Q: How does an antibody grip a site made of loops and a short stretch of helix, where acidic and small polar side chains lie among greasy ones? The target is the endonuclease domain of wheat dwarf virus replication-associated protein A, and the binder is an antibody Fv.

Target: RVYSKYLFLTYPECTLEPQYALDSLRTLLNKYEPLYIAAVRELHEDGSPHLHVLVQNKLRASITNPNALNLRMDTSPFSIFHPNIQAAKDCNQVRDYITKEVDSDVNTAEWGTF

Starting design: VH: QVQLQESGPGLVKPSETLSLTCTVSGFSVSKYKWHWVRQAPGKGLEWLGVINNKGQTDYNTPFTSRLTISVDTSKNQFSLKLSSVTAADTAVYYCAREEDLLLDHWGQGTLVTVSS VL: EIVLTQSPDFQSVTPKEKVTITCRASQSVYRYLHWYQQKPDQSPKLLIKHASKLVSGIPSRFSGSGSGTDFTLTINSLEAEDAATYYCQQSFDTPFTFGQGTKLEIK

The predicted pose of the binder on its target:
């Protein structure tokens, strides 16, 4: 249901390490030839952790399967993290949004050129 | 506050089954993942296995044929059975809670000696 | 299986000095590396989670750093009560594995 070079992903209740999520998504999105990925973990004291991801691809992504970008740890028994998938209408605003409140560089991973 | 306590026989004969129980207080056993870890005298820590809140298990490879981990929700307990024991299974056995891939609470440990 | 190798195996240290213990993983564990303290006849006690996050109630003289394959535990002003064996542990993949341990003694 998303048809765009630019993706904004939100994984609710997700504590995955940003670099691990980034590496996994580079593999999952390889056919769209990613150019830039930012993964940001927001750790809340009230137990509502989120992982936000901005992707810029060379090719237009066509995402019709809502589970296509699920992430998991390869530990058994598995935890599966399902994202809300949106087209990023303004990548500058999305990047500013997801990075604005980060209190540590361990909660941010970036790859490529914005 | 979460507390874990191991219980069971301290002496087991070779070839028999080692059986331990971990009693959990402060939280429901059905909410978390639960681990067994052991430590031979003077040696390091060895992970044995885990059970999740759906009863699914994962066991360290050397133990897959001998190890059973189970949960009793009515008693708020989980258990370890290790069959066909030898002197090499002499160790302190710990139960532990996992939250978000962290073993954040441990029992005090119980020594089990395998001896004829 | 992911092997964790600690260094040194043993260190004798003067109080108030800085202590550094390293842990090297045989493959990347990202930041799924944790540090434990174990005193004789006691269970392991979690000190540092996710490579660098101090556990609540642990003194601020303890810190951790690293990601991927190389990790460090630091004690910035050693106290007598810190005499113990320290273990790193990874939770990136099963089986969970521990380093062989580093024993610290006070001179």

A: It has to cover the greasy surfaces while finding partners for the polar groups it buries. All structures and outcomes here are a model's predictions, plausible but unverified by measurement.

H: and L: mark the binder's heavy and light chains; target residues have no prefix. Numbering runs sequentially along each chain, following no antibody scheme.

Initially, L:Tyr30 lies against the helix, L:Arg31 forms a salt bridge with Glu17, and L:Tyr32 hydrogen-bonds to the Glu17 backbone. L:Tyr32, L:Phe92 and H:Leu101 gather around Met73, while L:Thr94 touches Thr75.

Q: The first trial pairs H:D58K in CDR-H2 with L:F96W in CDR-L3, where neither old residue keeps a steady contact. Is that bad news for binding?

A: No, it's predicted to be good news, and this becomes the working design. H:Lys58 rests against Pro77 and Phe78, and L:Trp96 hydrogen-bonds to Thr75. Lysine's reach and tryptophan's ring NH may both help, but their shares cannot be separated.

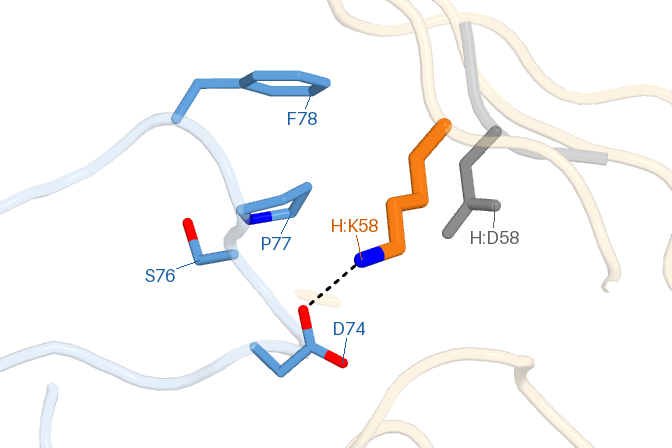
H:D58K near Asp74, Ser76, Pro77 and Phe78, with the old side chain gray, the new one orange and target residues blue. Dashes in these pictures mark polar contacts in a single prediction; the text follows the consensus of the predictions, so the two can differ.

Q: I only have budget for improvements. Does L:Y30L with L:S91Y qualify? In CDR-L1, L:Tyr30 touches Gln19, Tyr20 and Asp23, hydrogen-bonding to the last; in CDR-L3, the L:Ser91 backbone bonds to Thr75.

A: It doesn't; predicted binding falls sharply. No reliable pose emerges. Leucine cannot supply tyrosine's hydrogen bond, and a ring at L:91 may crowd the loop.

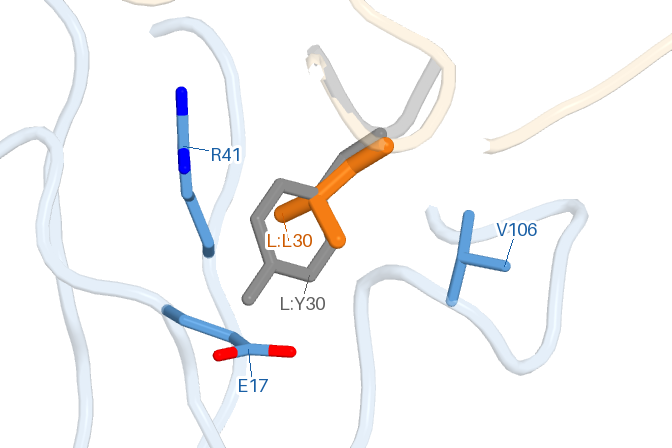
L:Y30L with Glu17, Arg41 and Val106, the old binder overlaid on the new pose.

Q: In CDR-H1, H:Lys33 hydrogen-bonds to Ser76 and touches Phe78. Classify H:K33Y: enhancing, neutral or detrimental?

A: Strongly detrimental, by prediction. The binder cannot be placed with confidence, so contacts offer no explanation. A rigid ring may fit poorly in these particular surroundings.

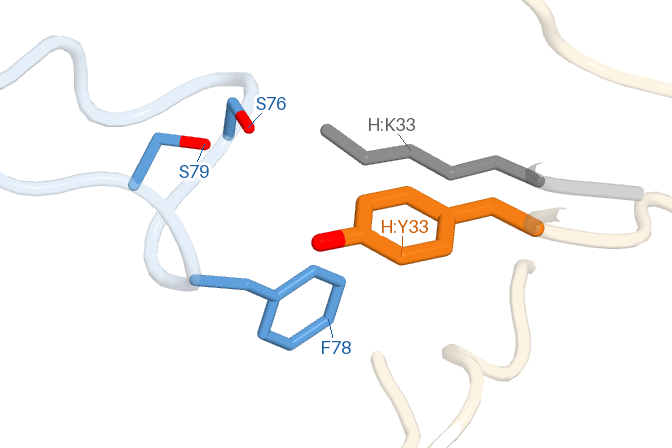
H:K33Y near Ser76, Phe78 and Ser79.

Q: L:Arg31 in CDR-L1 now lies against Glu17 and Val106, and L:Trp96 bonds to Thr75. Is L:R31K with L:W96T an improvement?

A: No, a large predicted regression, with no trustworthy pose. Lysine keeps the charge, so the loss may involve arginine's broad, flat tip, tryptophan's reach, or both.

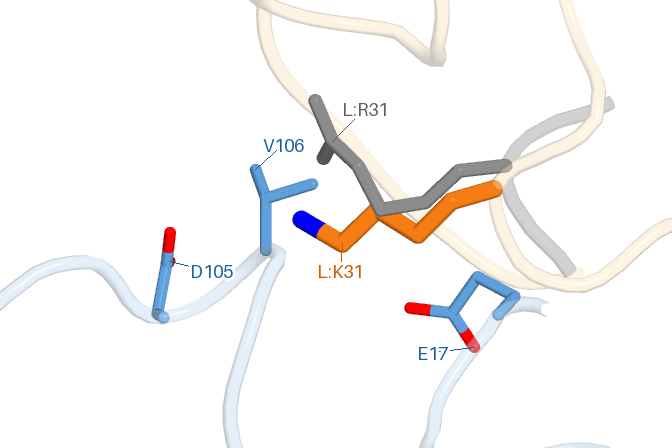
L:R31K near Glu17, Asp105 and Val106.

Q: What happens to binding with H:K58D and L:F92L? H:Lys58 touches Pro77 and Phe78; L:Phe92, in CDR-L3, touches Tyr20 and Met73.

A: It is expected to go down. H:Asp58 contacts Ser76 and bonds to its backbone, while L:Leu92 keeps only Tyr20. H:Lys33 and H:Asn52 shift from Phe78 to Pro77. Returning an acid to the neighborhood of Asp74 may be unfavorable, though either substitution could be responsible.

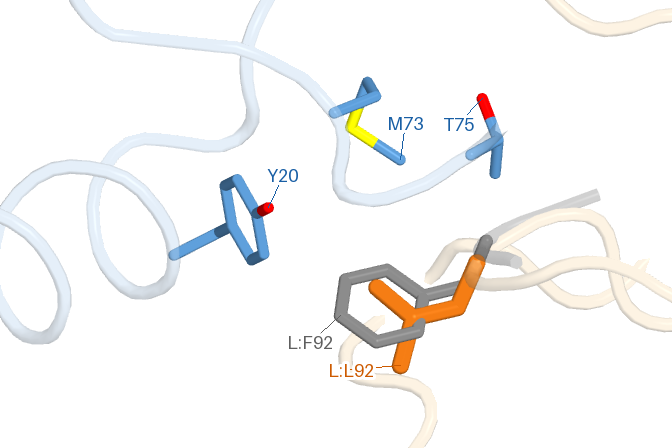
L:F92L near Tyr20, Met73 and Thr75.

Q: Is H:K58L with L:W96Y bad news? These replace the lysine on Pro77 and Phe78 and the tryptophan bonded to Thr75.

A: Yes, very bad news for predicted binding. H:Leu58 touches Ser76 and Phe78, but L:Tyr96 finds no lasting partner. New hydrogen bonds from L:Asp93 to Thr75 apparently cannot make up for losing the lysine, the tryptophan or both.

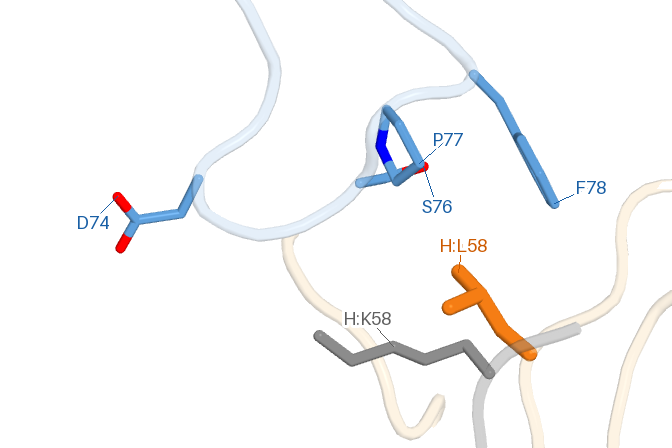
H:K58L near Asp74, Ser76, Pro77 and Phe78.

Q: Does combining H:T57Y, H:K58F and L:R31F earn a place in my budget? H:Thr57 grazes Phe78, H:Lys58 meets Pro77 and Phe78, and L:Arg31 meets Glu17 and Val106.

A: It doesn't; computed binding drops steeply, and the pose is uncertain. Removing positive charges opposite an acidic site is a plausible cause, as is the added bulk.

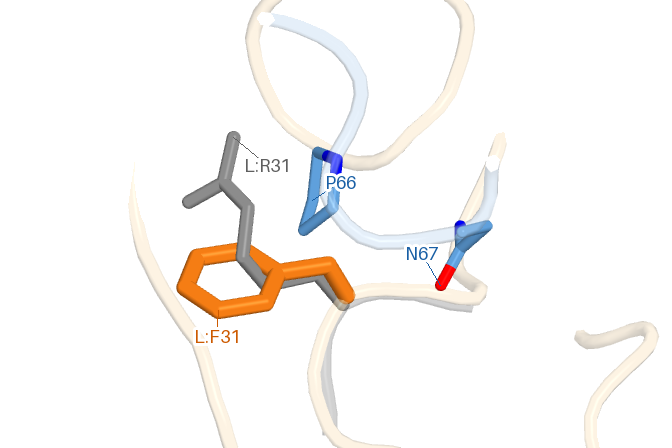
L:R31F with Pro66 and Asn67, the old binder overlaid on the new pose.

Q: How would you classify L:T94S, at the CDR-L3 threonine that touches Thr75?

A: Slightly enhancing in the model, and it joins the working design. L:Ser94 still touches Thr75; shedding a methyl group may let the loops settle more comfortably. In this design, H:Lys58 forms a salt bridge with Asp74, and L:Arg31 regains its bridge with Glu17.

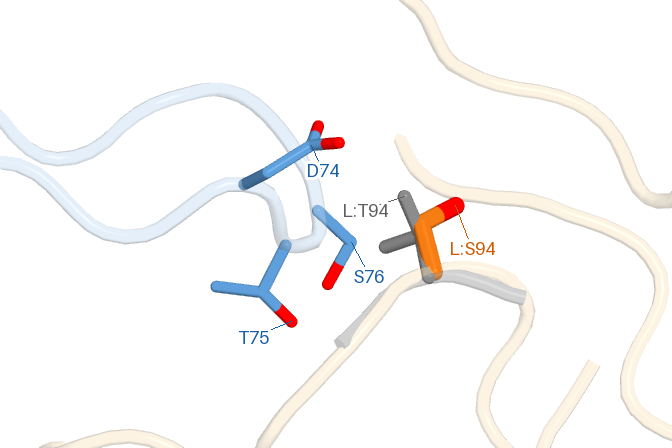
L:T94S near Asp74, Thr75 and Ser76.

Q: Do H:K58H, L:F92Y and L:W96S together improve binding? The lysine holds Asp74 and Pro77, the phenylalanine Tyr20 and Met73, and the tryptophan Thr75.

A: No, the prediction is a severe regression, without a dependable pose. Histidine is mostly uncharged and serine is short, so the bonds to Asp74 and Thr75 may both suffer. The added hydroxyl at L:92 cannot be judged separately.

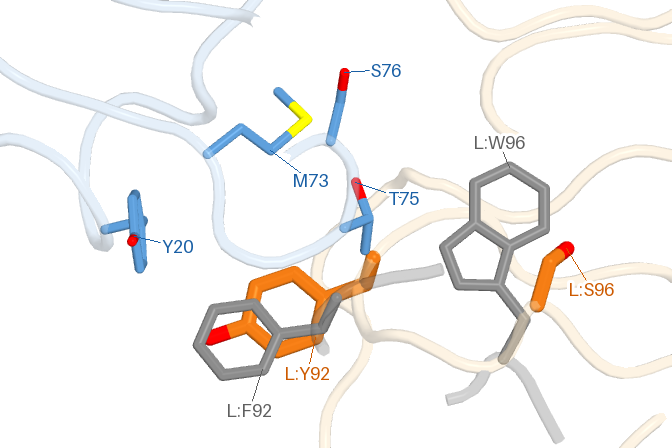
L:F92Y and L:W96S near Tyr20, Met73, Thr75 and Ser76.

Q: What happens with H:K33Y now that L:Ser94 is present and H:Lys33 bonds to the Pro77 backbone?

A: Modelled binding goes down. H:Tyr33 and H:Val50 settle against Phe78, but L:Arg31 loses its Glu17 salt bridge and Val106 contact, and L:Ser94 leaves Thr75. Gains on the heavy-chain side seem to come at the light chain's expense.

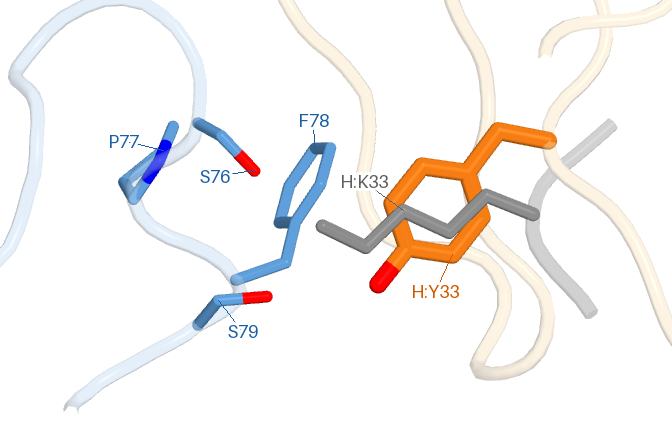
H:K33Y near Ser76, Pro77, Phe78 and Ser79.

Q: Is L:F92L alone bad news, given that the ring covers Tyr20 and Met73?

A: Neither good nor bad: predicted binding is about level, and the working design stays. L:Leu92 keeps Tyr20 but loses Met73, and the Glu17 salt bridge goes. New contacts, including a hydrogen bond from H:Glu98 to Ser76, may compensate. This points toward H:K58D as the trouble in the earlier pairing, although the background differs.

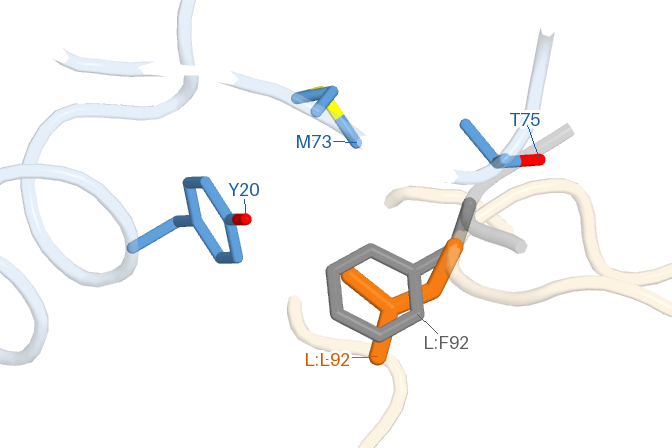
L:F92L near Tyr20, Met73 and Thr75.

Q: Does H:K58Y qualify for my budget? It replaces the lysine that pairs with Asp74 and rests on Pro77.

A: It doesn't; predicted binding falls a long way. H:Tyr58 only brushes Pro77, the Asp74 salt bridge disappears, and the light chain loses contacts with Glu17, Met73 and Thr75. Since this substitution stands alone, it suggests that a flexible, positive side chain matters here.

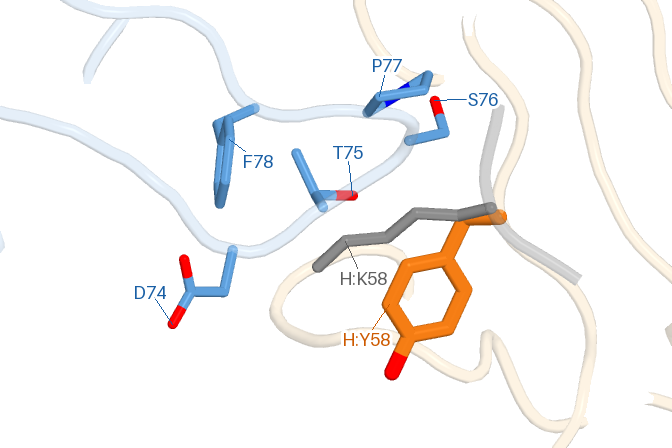
H:K58Y beside the loop from Asp74 to Phe78.

Q: Is L:W96P, which removes the tryptophan's hydrogen bond to Thr75, enhancing, neutral or detrimental?

A: Heavily detrimental in the prediction. L:Pro96 touches Thr75, and the backbones of L:Phe92 and L:Asp93 bond to it, but H:Leu101 leaves Met73 and the Glu17 salt bridge breaks. Proline has no NH to donate and restricts the backbone, so it probably replaces neither tryptophan's chemistry nor its shape.

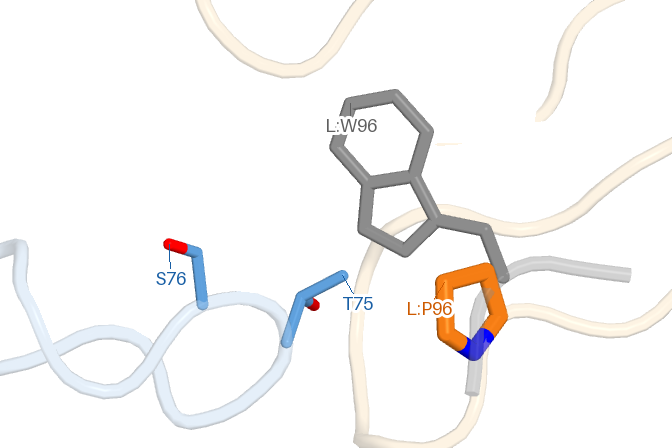
L:W96P near Thr75 and Ser76.

Q: Is the combination of H:K33Y, L:F92L and L:D93G an improvement? H:Lys33 bonds to the Pro77 backbone, L:Phe92 covers Tyr20 and Met73, and L:Asp93 sits near the similarly charged Asp74.

A: No, a predicted regression. H:Tyr33 meets Phe78, L:Leu92 keeps only Tyr20, and L:Gly93 skims Asp74 and Thr75. H:Lys58 moves from Asp74 and Pro77 to Thr75 and Ser76. Losing its salt bridge may outweigh any relief from charge repulsion.

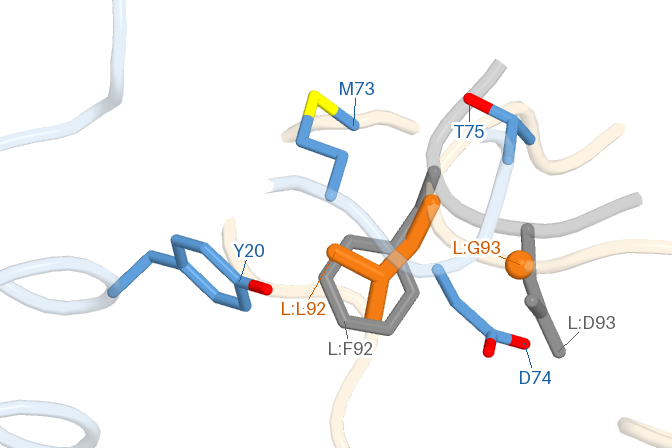
L:F92L and L:D93G near Tyr20, Met73, Asp74 and Thr75.

Q: What happens when H:K58A accompanies L:F92L, changing the residues on Asp74 and Pro77 and on Tyr20 and Met73, respectively?

A: Binding is expected to decline. H:Ala58 touches Phe78, while L:Leu92 keeps both partners and adds a backbone hydrogen bond to Thr75. However, L:Ser91 and L:Trp96 lose their bonds to Thr75. With L:F92L roughly neutral alone, the likelier cause is alanine, which cannot pair with Asp74.

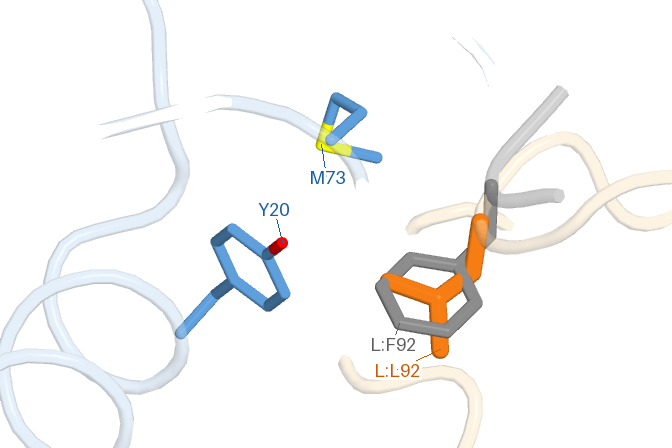
L:F92L near Tyr20 and Met73.

Q: Are H:V50N, L:R31T and L:S94Y together bad news? H:Val50 in CDR-H2 touches Pro77, L:Arg31 bridges to Glu17 and touches Val106, and L:Ser94 meets Thr75.

A: Yes, predicted binding is far weaker, and no convincing pose appears. A polar group against proline, a lost positive charge or crowding at Thr75 could each contribute.

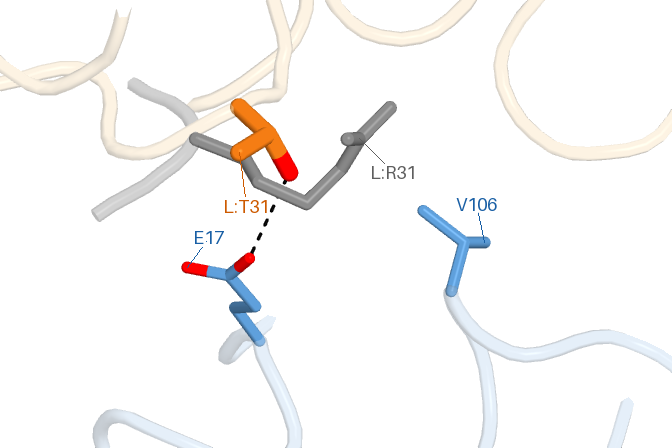
L:R31T near Glu17 and Val106.

Q: Should my budget cover H:K33Y, H:L101Y and L:K53R together? H:Lys33 bonds to the Pro77 backbone, H:Leu101 in CDR-H3 touches Met73 and Thr75, and L:Lys53 in CDR-L2 has no stable contact.

A: This qualifies; predicted binding goes up, and all three enter the working design. H:Tyr33 lies against Phe78, H:Tyr101 keeps Met73 and Thr75, and L:Arg53 remains without a steady partner. L:Ser94 loses Thr75. The larger ring at H:101 may fill the interface better, but no substitution is isolated. Since H:K33Y alone is unfavorable, its companions seem to offset or alter its effect.

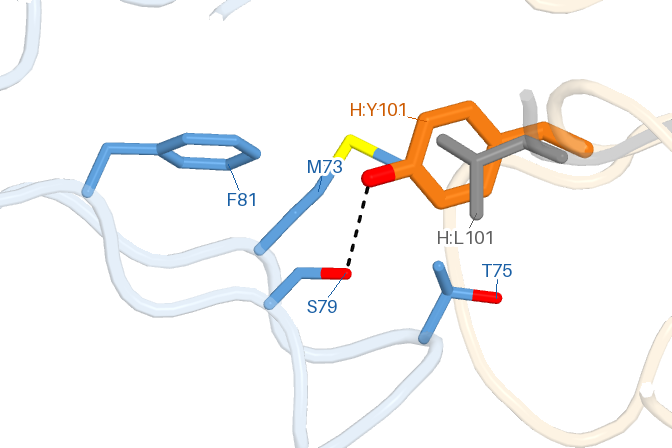
H:L101Y near Met73, Thr75, Ser79 and Phe81.

Q: Classify L:Y30F with L:D93H and L:W96S. L:Tyr30 lies along Gln19, Tyr20 and Asp23, bonding to Asp23; L:Asp93 neighbors Asp74; L:Trp96 bonds to Thr75.

A: Strongly detrimental to computed affinity, with the binder's placement unresolved. Phenylalanine lacks the hydroxyl for Asp23, and serine lacks tryptophan's reach, which may swamp any benefit of removing the acid.

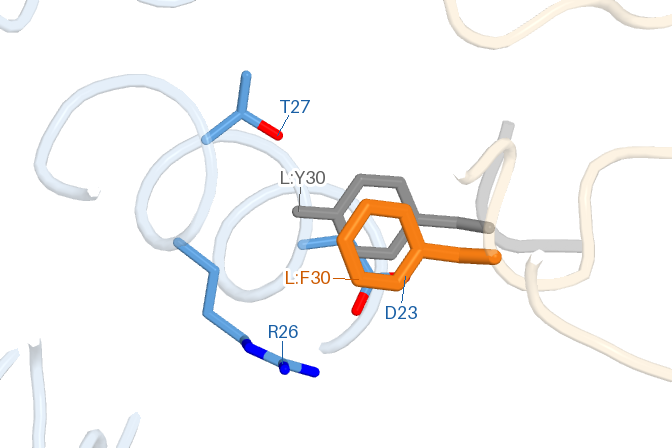
L:Y30F with Asp23, Arg26 and Thr27, the old binder overlaid on the new pose.

Q: Does L:R31F with L:F92Y improve binding? The arginine touches Glu17 and Val106, and the phenylalanine Tyr20 and Met73.

A: No, a major regression is predicted, and the pose is too uncertain to read. An uncharged ring may suit Glu17 poorly, and a hydroxyl may be awkward to bury beside Met73.

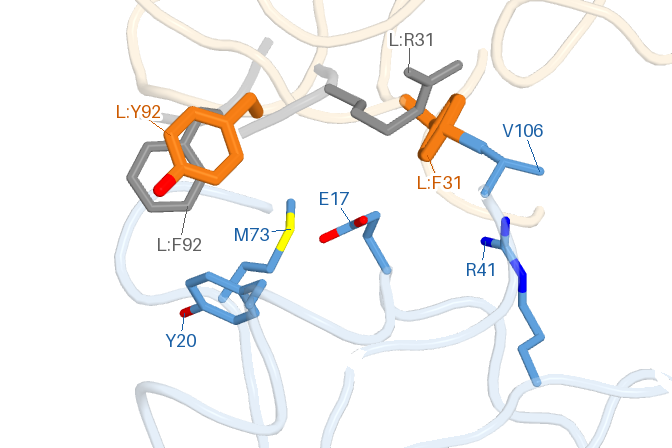
L:F92Y and L:R31F with Glu17, Tyr20, Arg41, Met73 and Val106.

Q: Which design comes out best overall?

A: The one carrying H:K33Y, H:D58K, H:L101Y, L:K53R, L:T94S and L:F96W. Its predicted binding is far better than the starting design's, with moderate confidence in the modelled interface.

Final design: VH: QVQLQESGPGLVKPSETLSLTCTVSGFSVSKYYWHWVRQAPGKGLEWLGVINNKGQTKYNTPFTSRLTISVDTSKNQFSLKLSSVTAADTAVYYCAREEDYLLDHWGQGTLVTVSS VL: EIVLTQSPDFQSVTPKEKVTITCRASQSVYRYLHWYQQKPDQSPKLLIKHASRLVSGIPSRFSGSGSGTDFTLTINSLEAEDAATYYCQQSFDSPWTFGQGTKLEIK

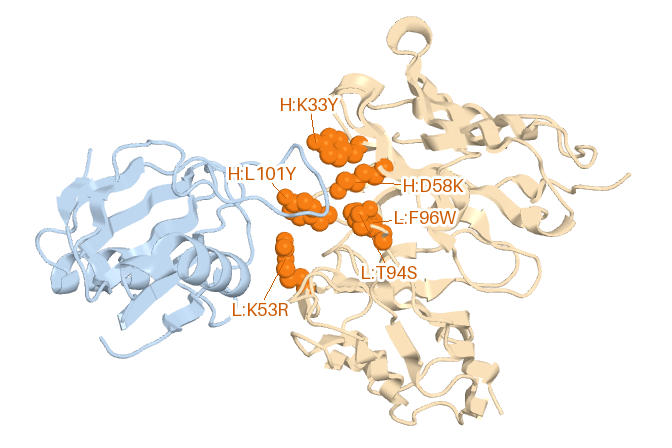
The whole final complex, with the target pale blue, the binder pale orange and side chains that differ from the start as orange spheres.

Q: What does this target want from a binder?

A: The predictions favor a firm hold on the loop from Met73 to Phe78. The clearest preferences, each backed by a lone substitution, are a long, positive lysine at H:58 for Asp74 and Pro77, and a large hydrogen-bonding tryptophan at L:96 for Thr75. Around Met73, the favored design places aromatic rings at L:32, L:92 and H:101, although leucine is tolerated at L:92.

They also favor keeping L:Tyr30 against Asp23 on the helix and L:Arg31 beside Glu17, though those positions only change alongside others. Serine has a slight edge over threonine at L:94. Tyrosine at H:33 reaches Phe78 but appears in an improvement only with H:Tyr101 and L:Arg53.

Avoid removing the positive side chains that face Asp74 and Glu17, or shrinking L:Trp96, and be wary of bulky rings at L:91 and L:94. In these predictions, extra contact with Phe78 is no bargain if it loosens the hold on the rest of the site.